# Mutating a nanobody against a glucanohydrolase

The target is 1,4-alpha-D-glucan glucanohydrolase from Actinomycetes, possibly a single domain of it.

Target sequence: MASVIANMVGFHNSVGGTSVTDWWDNGNDAIAFGRGDKGYLILNDEGSALSGRSFHTSLPAGVYCDVFHGDYSPGGCTGPTYTVDSSGWFRADVAPQDGLALHAGAKVS

Starting nanobody, numbered sequentially along the chain: QVQLQESGGGLVQAGGSLRLSCAASGSISSDDAFGWYRQAPGKQREFVAISFPKHRMLAGSVKGRFTISRDNAKNTVYLQMNSLEPEDTAVYYCNVFTDDEKYWGQGTQVTVSA

A model of the two together, with the target as the first chain:
């Protein structure tokens, strides 16, 4: 049985009509990608978690609210936060059938 | 700016079906991701489904029962909800992730009676 994500070239091209950057996938049902310095999205459609995985982004260094699970307001996040380092990396756990989203408008520092 | 308008909620018996609609207007792109979230009384808002041009993901609790689809000509995303259970009772919110912000609709109530 072929996974929908096994056709990652087609998926990448359809998403990449504009600024798709920092693509990652596990060759199966987990993907992640950014829109330059504007955002980064992770989707895990696997039956097991992505645990302690590092993701490269083009986001400026700082602390971001996870807007997949929470909201941003000036001075705080209602959900988890993630720190993007000076080289654009952050580390995260992503539960099965779940996601994670960071974007420039939800940076707390 | 983006405006989102949900519709299609209501009261339904367990085992029944509903189709929710979310019409979007304003500065949106066919590449933007649309999602559905829900919030039951006394609980945190939870992920239900997300759709972007050629990929979709459903939360584990609704996978196999719910389907997300979109009509780019109408800038509308749908949530087809089958085999509804009382635990699906919640306010359902549509959202969109653009380059800069996440936008929400006002929500539509879905109530599933035993």
């Amino acid at each position: 049985m072929a996974s929908v994500i096994a056709n990652m070239v087609g998926f990448h091209n359809s998403v990449g009509g504009t600024s798709v950057t920092d693509w990652w996938d596990n060759g199966n049902d987990a993907i992640a990608f950014g829109r330059g310095d504007k955002g980064y999205l992770i989707l895990n459609d696997e039956g097991s978690a992505l645990s302690g995985r590092s993701f490269h982004t083009s986001l400026p260094a700082g602390v971001y609210c996870d807007v997949f699970h929470g909201d941003y307001s000036p001075g705080g996040c209602t959900g988890p936060t993630y720190t993007v380092d000076s080289s654009g990396w952050f580390r995260a756990d992503v539960a099965p059938q779940d996601g994670l989203a960071l974007h420039a408008g939800a940076k707390v520092s | 700016q983006v405006q989102l308008q949900e519709s299609g909620g209501g009261l339904v018996q367990a085992g029944g079906s509903l189709r929710l609609s979310c019409a979007a207007s304003g500065s949106i792109s066919s590449d933007d991701a649309f999602g559905w979230y829900r919030q039951a009384p006394g609980k945190q808002r939870e992920f239900v489904a997300i759709s972007f041009p050629k990929h979709r993901m459903l939360a584990g609790s609704v996978k196999g029962r719910f389907t997300i689809s979109r009509d780019n000509a109408k800038n509308t995303v749908y949530l087809q909800m089958n085999s509804l259970e009382p635990e699906d009772t919640a306010v359902y919110y549509c959202n969109v992730f653009t380059d800069d912000e996440k936008y929400w609709g006002q929500g539509t109530q879905v109530t599933v009676s035993a």

All structures and binding outcomes here come from computation, and none has been measured.

## 1. What does D31Y + I50L + F52Y do?

Prediction: The trio is tolerated, with no real change. In CDR1, Y31 keeps a backbone hydrogen bond to target R35 and adds packing on target F11 and T18. In CDR2, L50 rests on target L43, while Y52 leaves that residue and hydrogen-bonds to target R35. The new contacts bring no net benefit, so the start remains the running best.

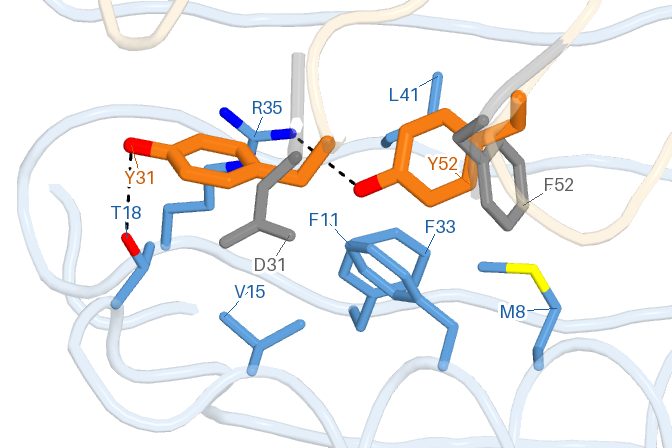
F52Y and D31Y near target F11, T18 and R35, with old side chains gray, new ones orange and target residues blue. The close-ups each come from a single predicted structure, whose polar contacts are dashed; the text follows the consensus of the predictions, so the two can differ.

## 2. How does F97K + D99L + D100R fare?

Prediction: This CDR3 rewrite is a large loss, and no reliable pose emerges. Originally, F97 packs on target V67, D99 forms a salt bridge with target R35, and D100's backbone bonds to target H103. Swapping acids for positive charge near an arginine may be unfavorable, as may losing the aromatic ring.

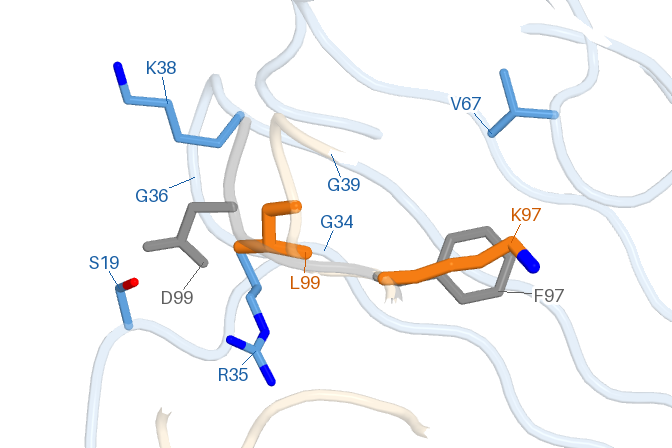
D99L and F97K laid onto the earlier pose, near target R35, K38 and V67.

## 3. What happens with H55Y?

Prediction: The candidate is expected to be a much stronger binder. In CDR2, H55 lay against target F11. The pose now shifts, with Y55 packing on target M8 and L43 and hydrogen-bonding to target D45, while binder K54 pairs backbones with target M8. Tyrosine's larger ring and hydroxyl plausibly suit a hydrophobic patch with a polar rim. This becomes the running best.

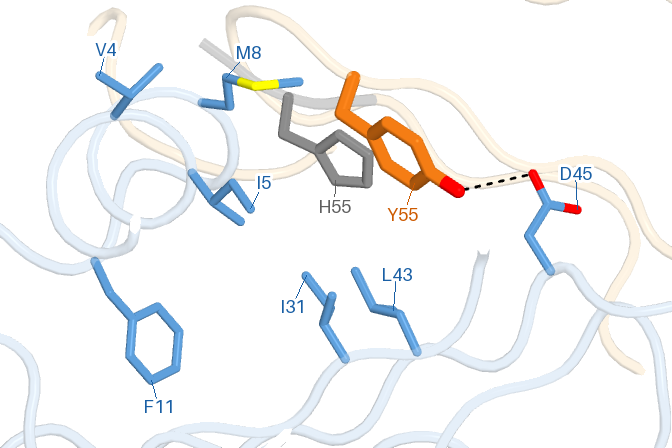
H55Y with target M8, F11, L43 and D45.

## 4. What about Y55F + D99E + K102L?

Prediction: Binding is essentially unchanged. In a shifted pose, F55 retains target L43 but cannot bond to target D45. E99 gives up a backbone bond to target H103. L102 trades lysine's polar contacts, including a salt bridge with target D71, for packing on target V67 and H103. Either those bonds are dispensable or the mutations offset one another. None is kept.

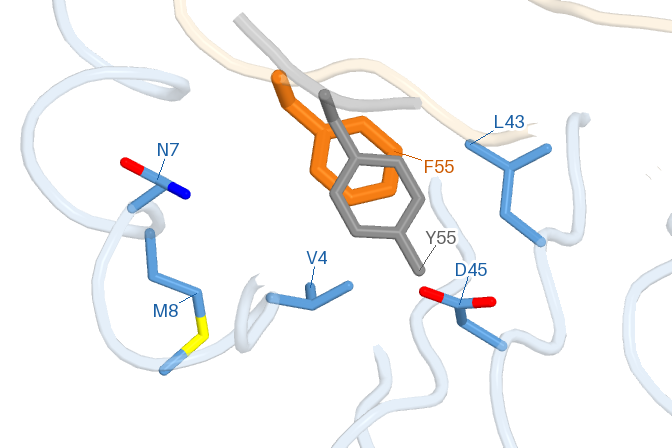
Y55F near target V4, M8, L43 and D45.

## 5. What does A33P change?

Prediction: It is expected to hurt. In CDR1, A33 has no stable contact, and proline only grazes target R35 and L41. Binder D32 gains a salt bridge with target R35, but binder F52 loses target V9 and L41. Proline's rigid backbone may disturb how the neighboring loops sit.

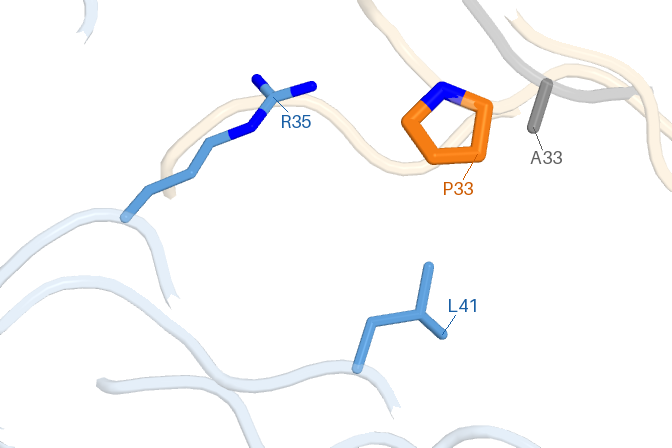
A33P beside target R35 and L41.

## 6. How does I50F + F52I + D99N fare?

Prediction: The combination is very damaging. F50 takes over target L41 and L43 from binder F52, whose replacement, I52, touches only target M8. N99 loses the backbone bond to target H103, and binder K54 lets go of target M8. A ring at 50 may be a poor substitute for one at 52, though no mutation is isolated.

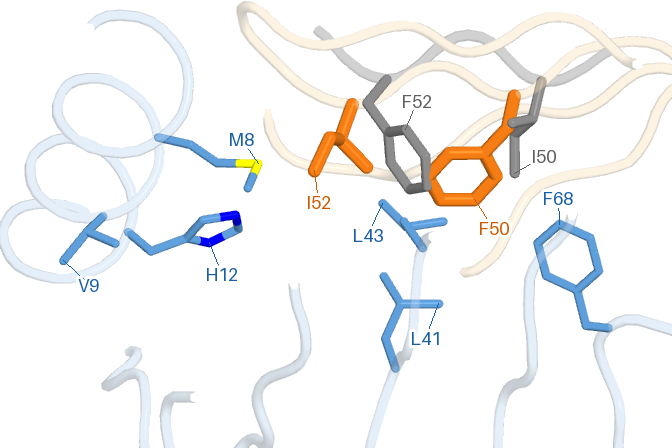
F52I and I50F near target M8, L41, L43 and F68.

## 7. What happens with D99E alone?

Prediction: It is tolerated, with no clear gain. The longer CDR3 acid keeps its backbone bond to target H103 and reaches target R35 for a salt bridge. An exposed ion pair may barely repay the cost of displacing water. The running best keeps D99.

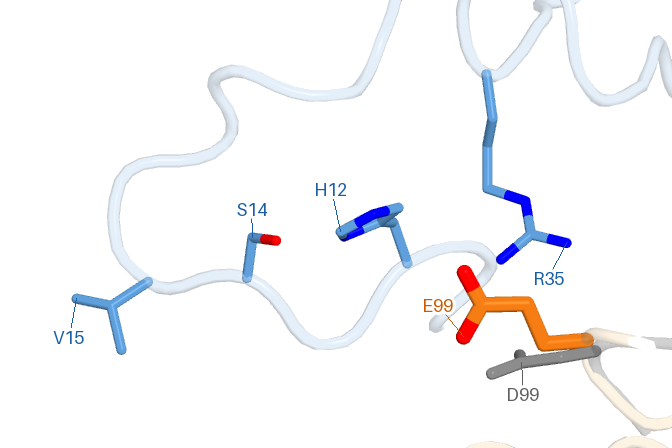
D99E near target S14, V15 and R35.

## 8. What about K54E + L58V + D99E?

Prediction: This candidate is expected to be a weaker binder. E54 touches target N7 but loses the backbone pairing with target M8, and binder Y55 loses its bond to target D45. V58, like the leucine, only brushes target Q97, while E99 leans on target R35. Since D99E alone is neutral, suspicion falls on the CDR2 mutations.

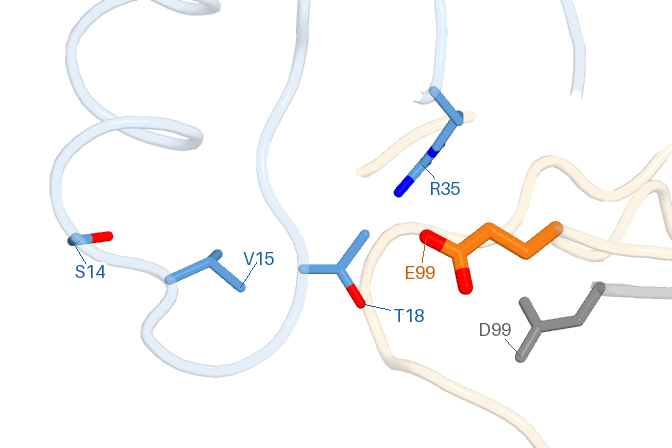
D99E near target V15, T18 and R35.

## 9. What does L58F + A59L + D99H do?

Prediction: A large loss, with no dependable pose to inspect. In CDR2, L58 and A59 scarcely reach target Q97, while D99's backbone bonds to target H103. Added bulk or the missing acid could be responsible, but contacts cannot settle it.

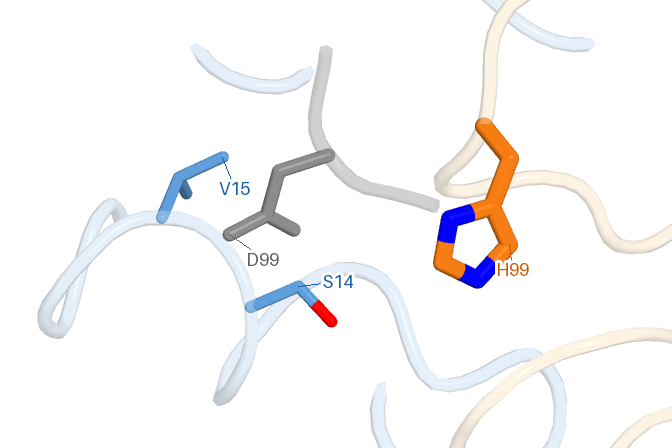
D99H laid onto the earlier pose, near target S14 and V15.

## 10. How does D31N + Y55F + L58F fare?

Prediction: The set is expected to hurt. N31 leaves target G10, and F58 remains at the margin by target Q97. F55 holds target L43 but loses target M8 and D45. The pose shifts, and binder K54's backbone bond goes too. Y55F also appears in the neutral candidate 4, so the missing hydroxyl may not be the whole explanation.

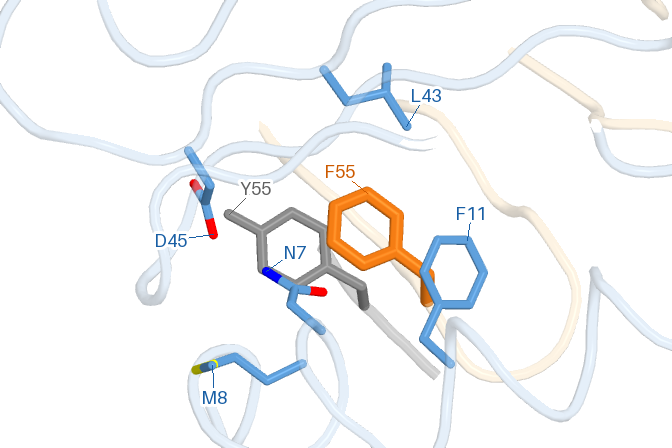
Y55F near target M8, F11, L43 and D45.

## 11. What does K54R change?

Prediction: Very little, as the swap is tolerated. R54 preserves the packing and backbone pairing with target M8 and adds a hydrogen bond to the backbone of target N7. One long, flexible, positive side chain seems as good as the other, and K54 stays.

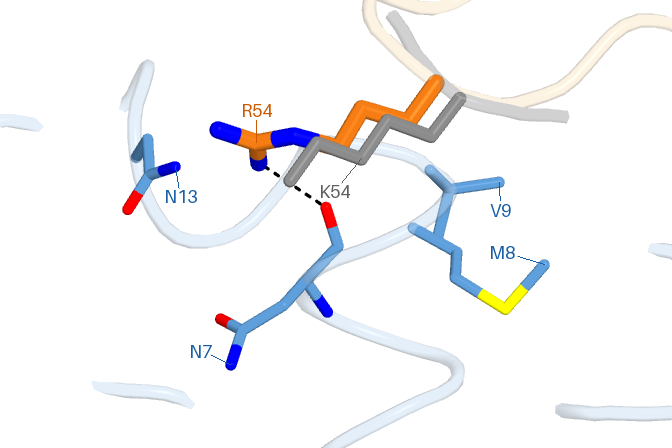
K54R with target N7, M8 and V9.

## 12. What happens with K54W?

Prediction: Tryptophan is damaging here. It packs on target F11, I31 and F33 and bonds to target N7, but the pairing with target M8 disappears, as does binder Y55's bond to target D45. The bulky ring probably gains its contacts by displacing the rest of CDR2.

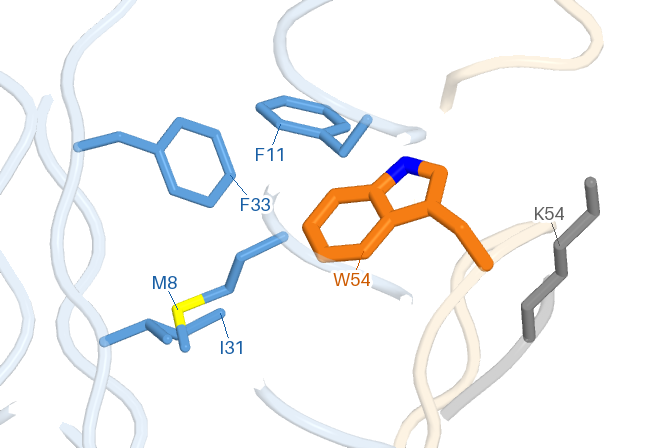
K54W among target M8, F11, I31 and F33.

## 13. What about D31G + I50M + Y55F?

Prediction: The candidate is expected to be a much weaker binder. G31 exchanges packing on target G10 for a backbone bond to target R35, and M50 reaches target L43 and F68. F55 loses target M8 and D45, and binder K54's backbone pairing breaks again. Extra packing at 50 apparently cannot compensate, though the blame cannot be divided.

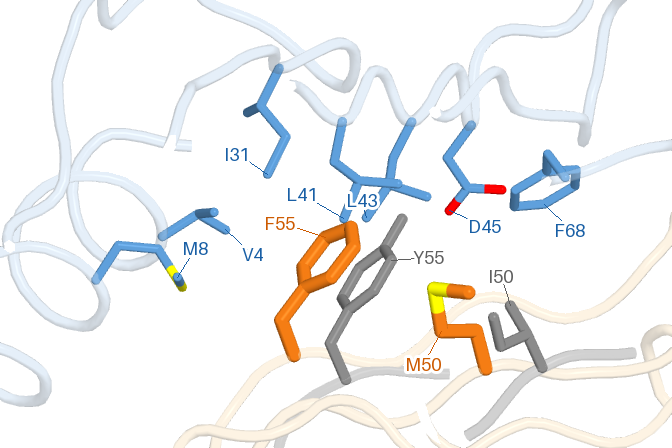
Y55F and I50M near target V4, L43, D45 and F68.

## 14. What does D32Y + F52G + Y55R do?

Prediction: It is expected to hurt badly. The pose shifts, with Y32 finding target V15 and R55 forming a salt bridge with target D29. But G52 has no side chain to cover target V9, L41 and L43, and R55 abandons target L43 as well. Removing both CDR2 rings from this hydrophobic surface is a likely cause.

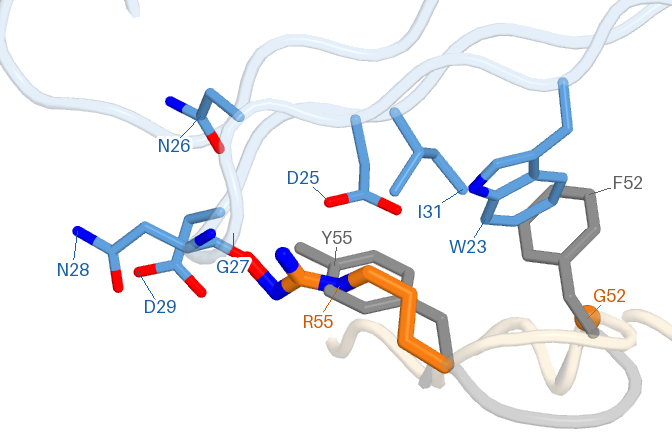
Y55R and F52G near target W23, D29 and I31, with the old binder laid onto the new pose.

## 15. How does P53D + E101G + K102F fare?

Prediction: Together they give a large gain. In CDR3, G101 makes a backbone bond to target H103, where glutamate had no lasting contact. F102 replaces lysine's polar contacts with packing on target V67. In CDR2, D53 loses proline's contact with target G10.

The pose shifts, bringing binder D31 and D32 to target R35 and moving binder F52 off target L41 and L43. Glycine's flexibility and phenylalanine's hydrophobic face may let CDR3 settle closer, but no mutation can claim the gain alone. All three carry into the new running best.

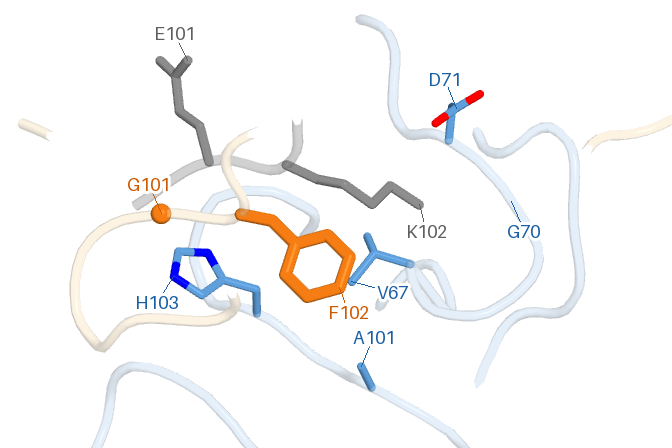
K102F and E101G near target V67, D71 and H103.

## 16. What does G101Q change?

Prediction: A large loss follows. Q101 loses the backbone bond to target H103, the pose shifts, and binder F52 comes away from target W23 and I31. Like the earlier glutamate, glutamine makes no stable contact, suggesting that this spot needs glycine's small size or backbone freedom.

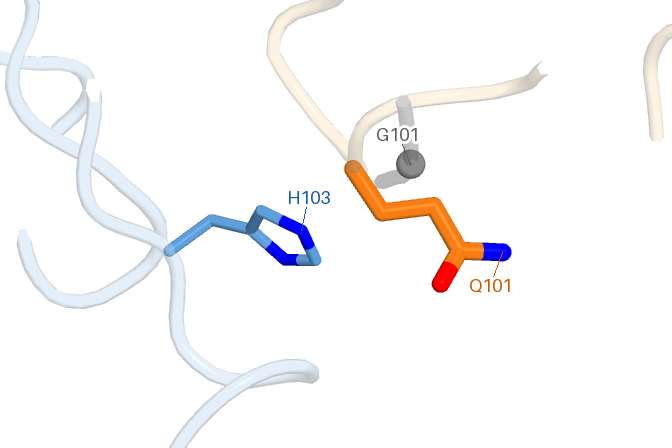
G101Q beside target H103.

## 17. What happens with D53I + R56S + D100N?

Prediction: The candidate is expected to be a weaker binder. Unlike the aspartate, I53 packs on target F11 and V15. S56 stays peripheral near target D45, N100 loses a faint touch on target H103, and binder D31 leaves target V20. These modest changes do not clearly explain the loss.

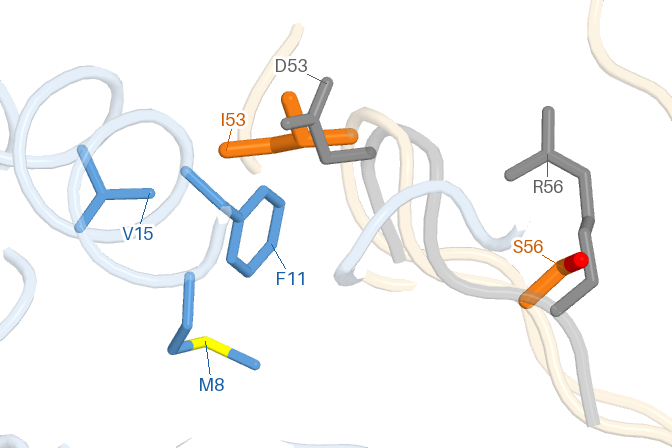
D53I and R56S near target M8, F11 and V15.

## 18. What about D100E?

Prediction: It is tolerated, leaving binding about level. Either acid only skims target H103, so side-chain length seems to matter little at this CDR3 position. D100 stays.

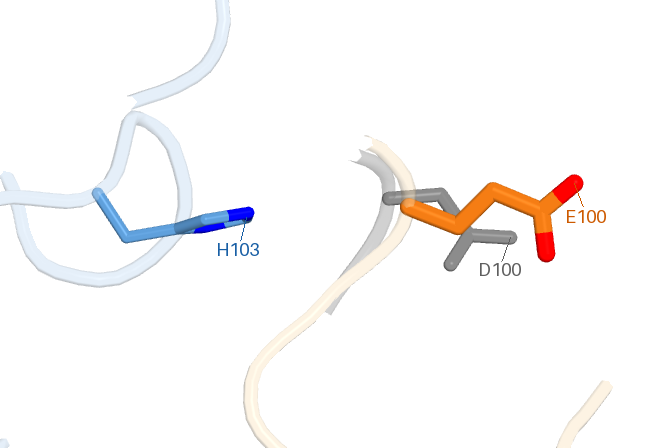
D100E beside target H103.

## What this target wants

The best design is candidate 15, carrying P53D + H55Y + E101G + K102F. It has a confidently modelled interface and is expected to be a much stronger binder than the start.

Final sequence: QVQLQESGGGLVQAGGSLRLSCAASGSISSDDAFGWYRQAPGKQREFVAISFDKYRMLAGSVKGRFTISRDNAKNTVYLQMNSLEPEDTAVYYCNVFTDDGFYWGQGTQVTVSA

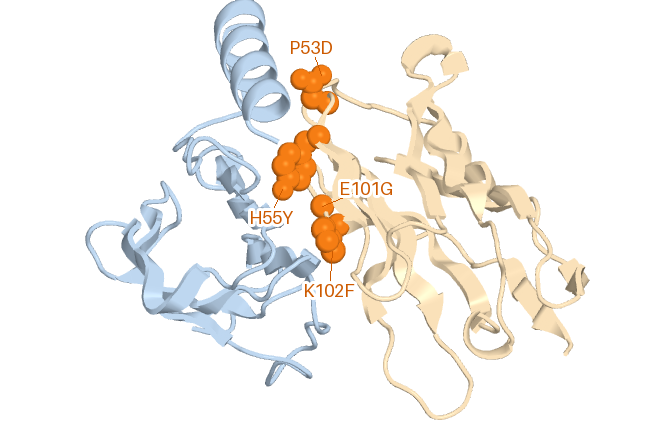
The final complex, with the target pale blue, the binder pale orange and side chains that differ from the start as orange spheres.

The predictions favor aromatic rings in CDR2. Binder F52 covers target W23, I31 and F33, while Y55 packs on target I31 and L43 and bonds to the nearby backbone. Binder I50 and M57 add hydrophobic contact with target L43.

In CDR3, they favor glycine at 101 against target H103, flanked by hydrophobic rings: F97 on target Y40 and L41, and F102 on target V67. Acidic binder residues D31, D32 and D99 gather around target R35, with D32 forming the salt bridge.

The framework contributes too, although it is never mutated here. Binder Y37 and F47 pack on target F68, while R45 and K63 pair with target D71 and D45, respectively.

The predictions argue against proline at binder position 33, tryptophan at 54, glutamine at 101, and combinations that remove the ring at 52. Extra contacts alone are a poor guide, since they often come at the expense of existing ones.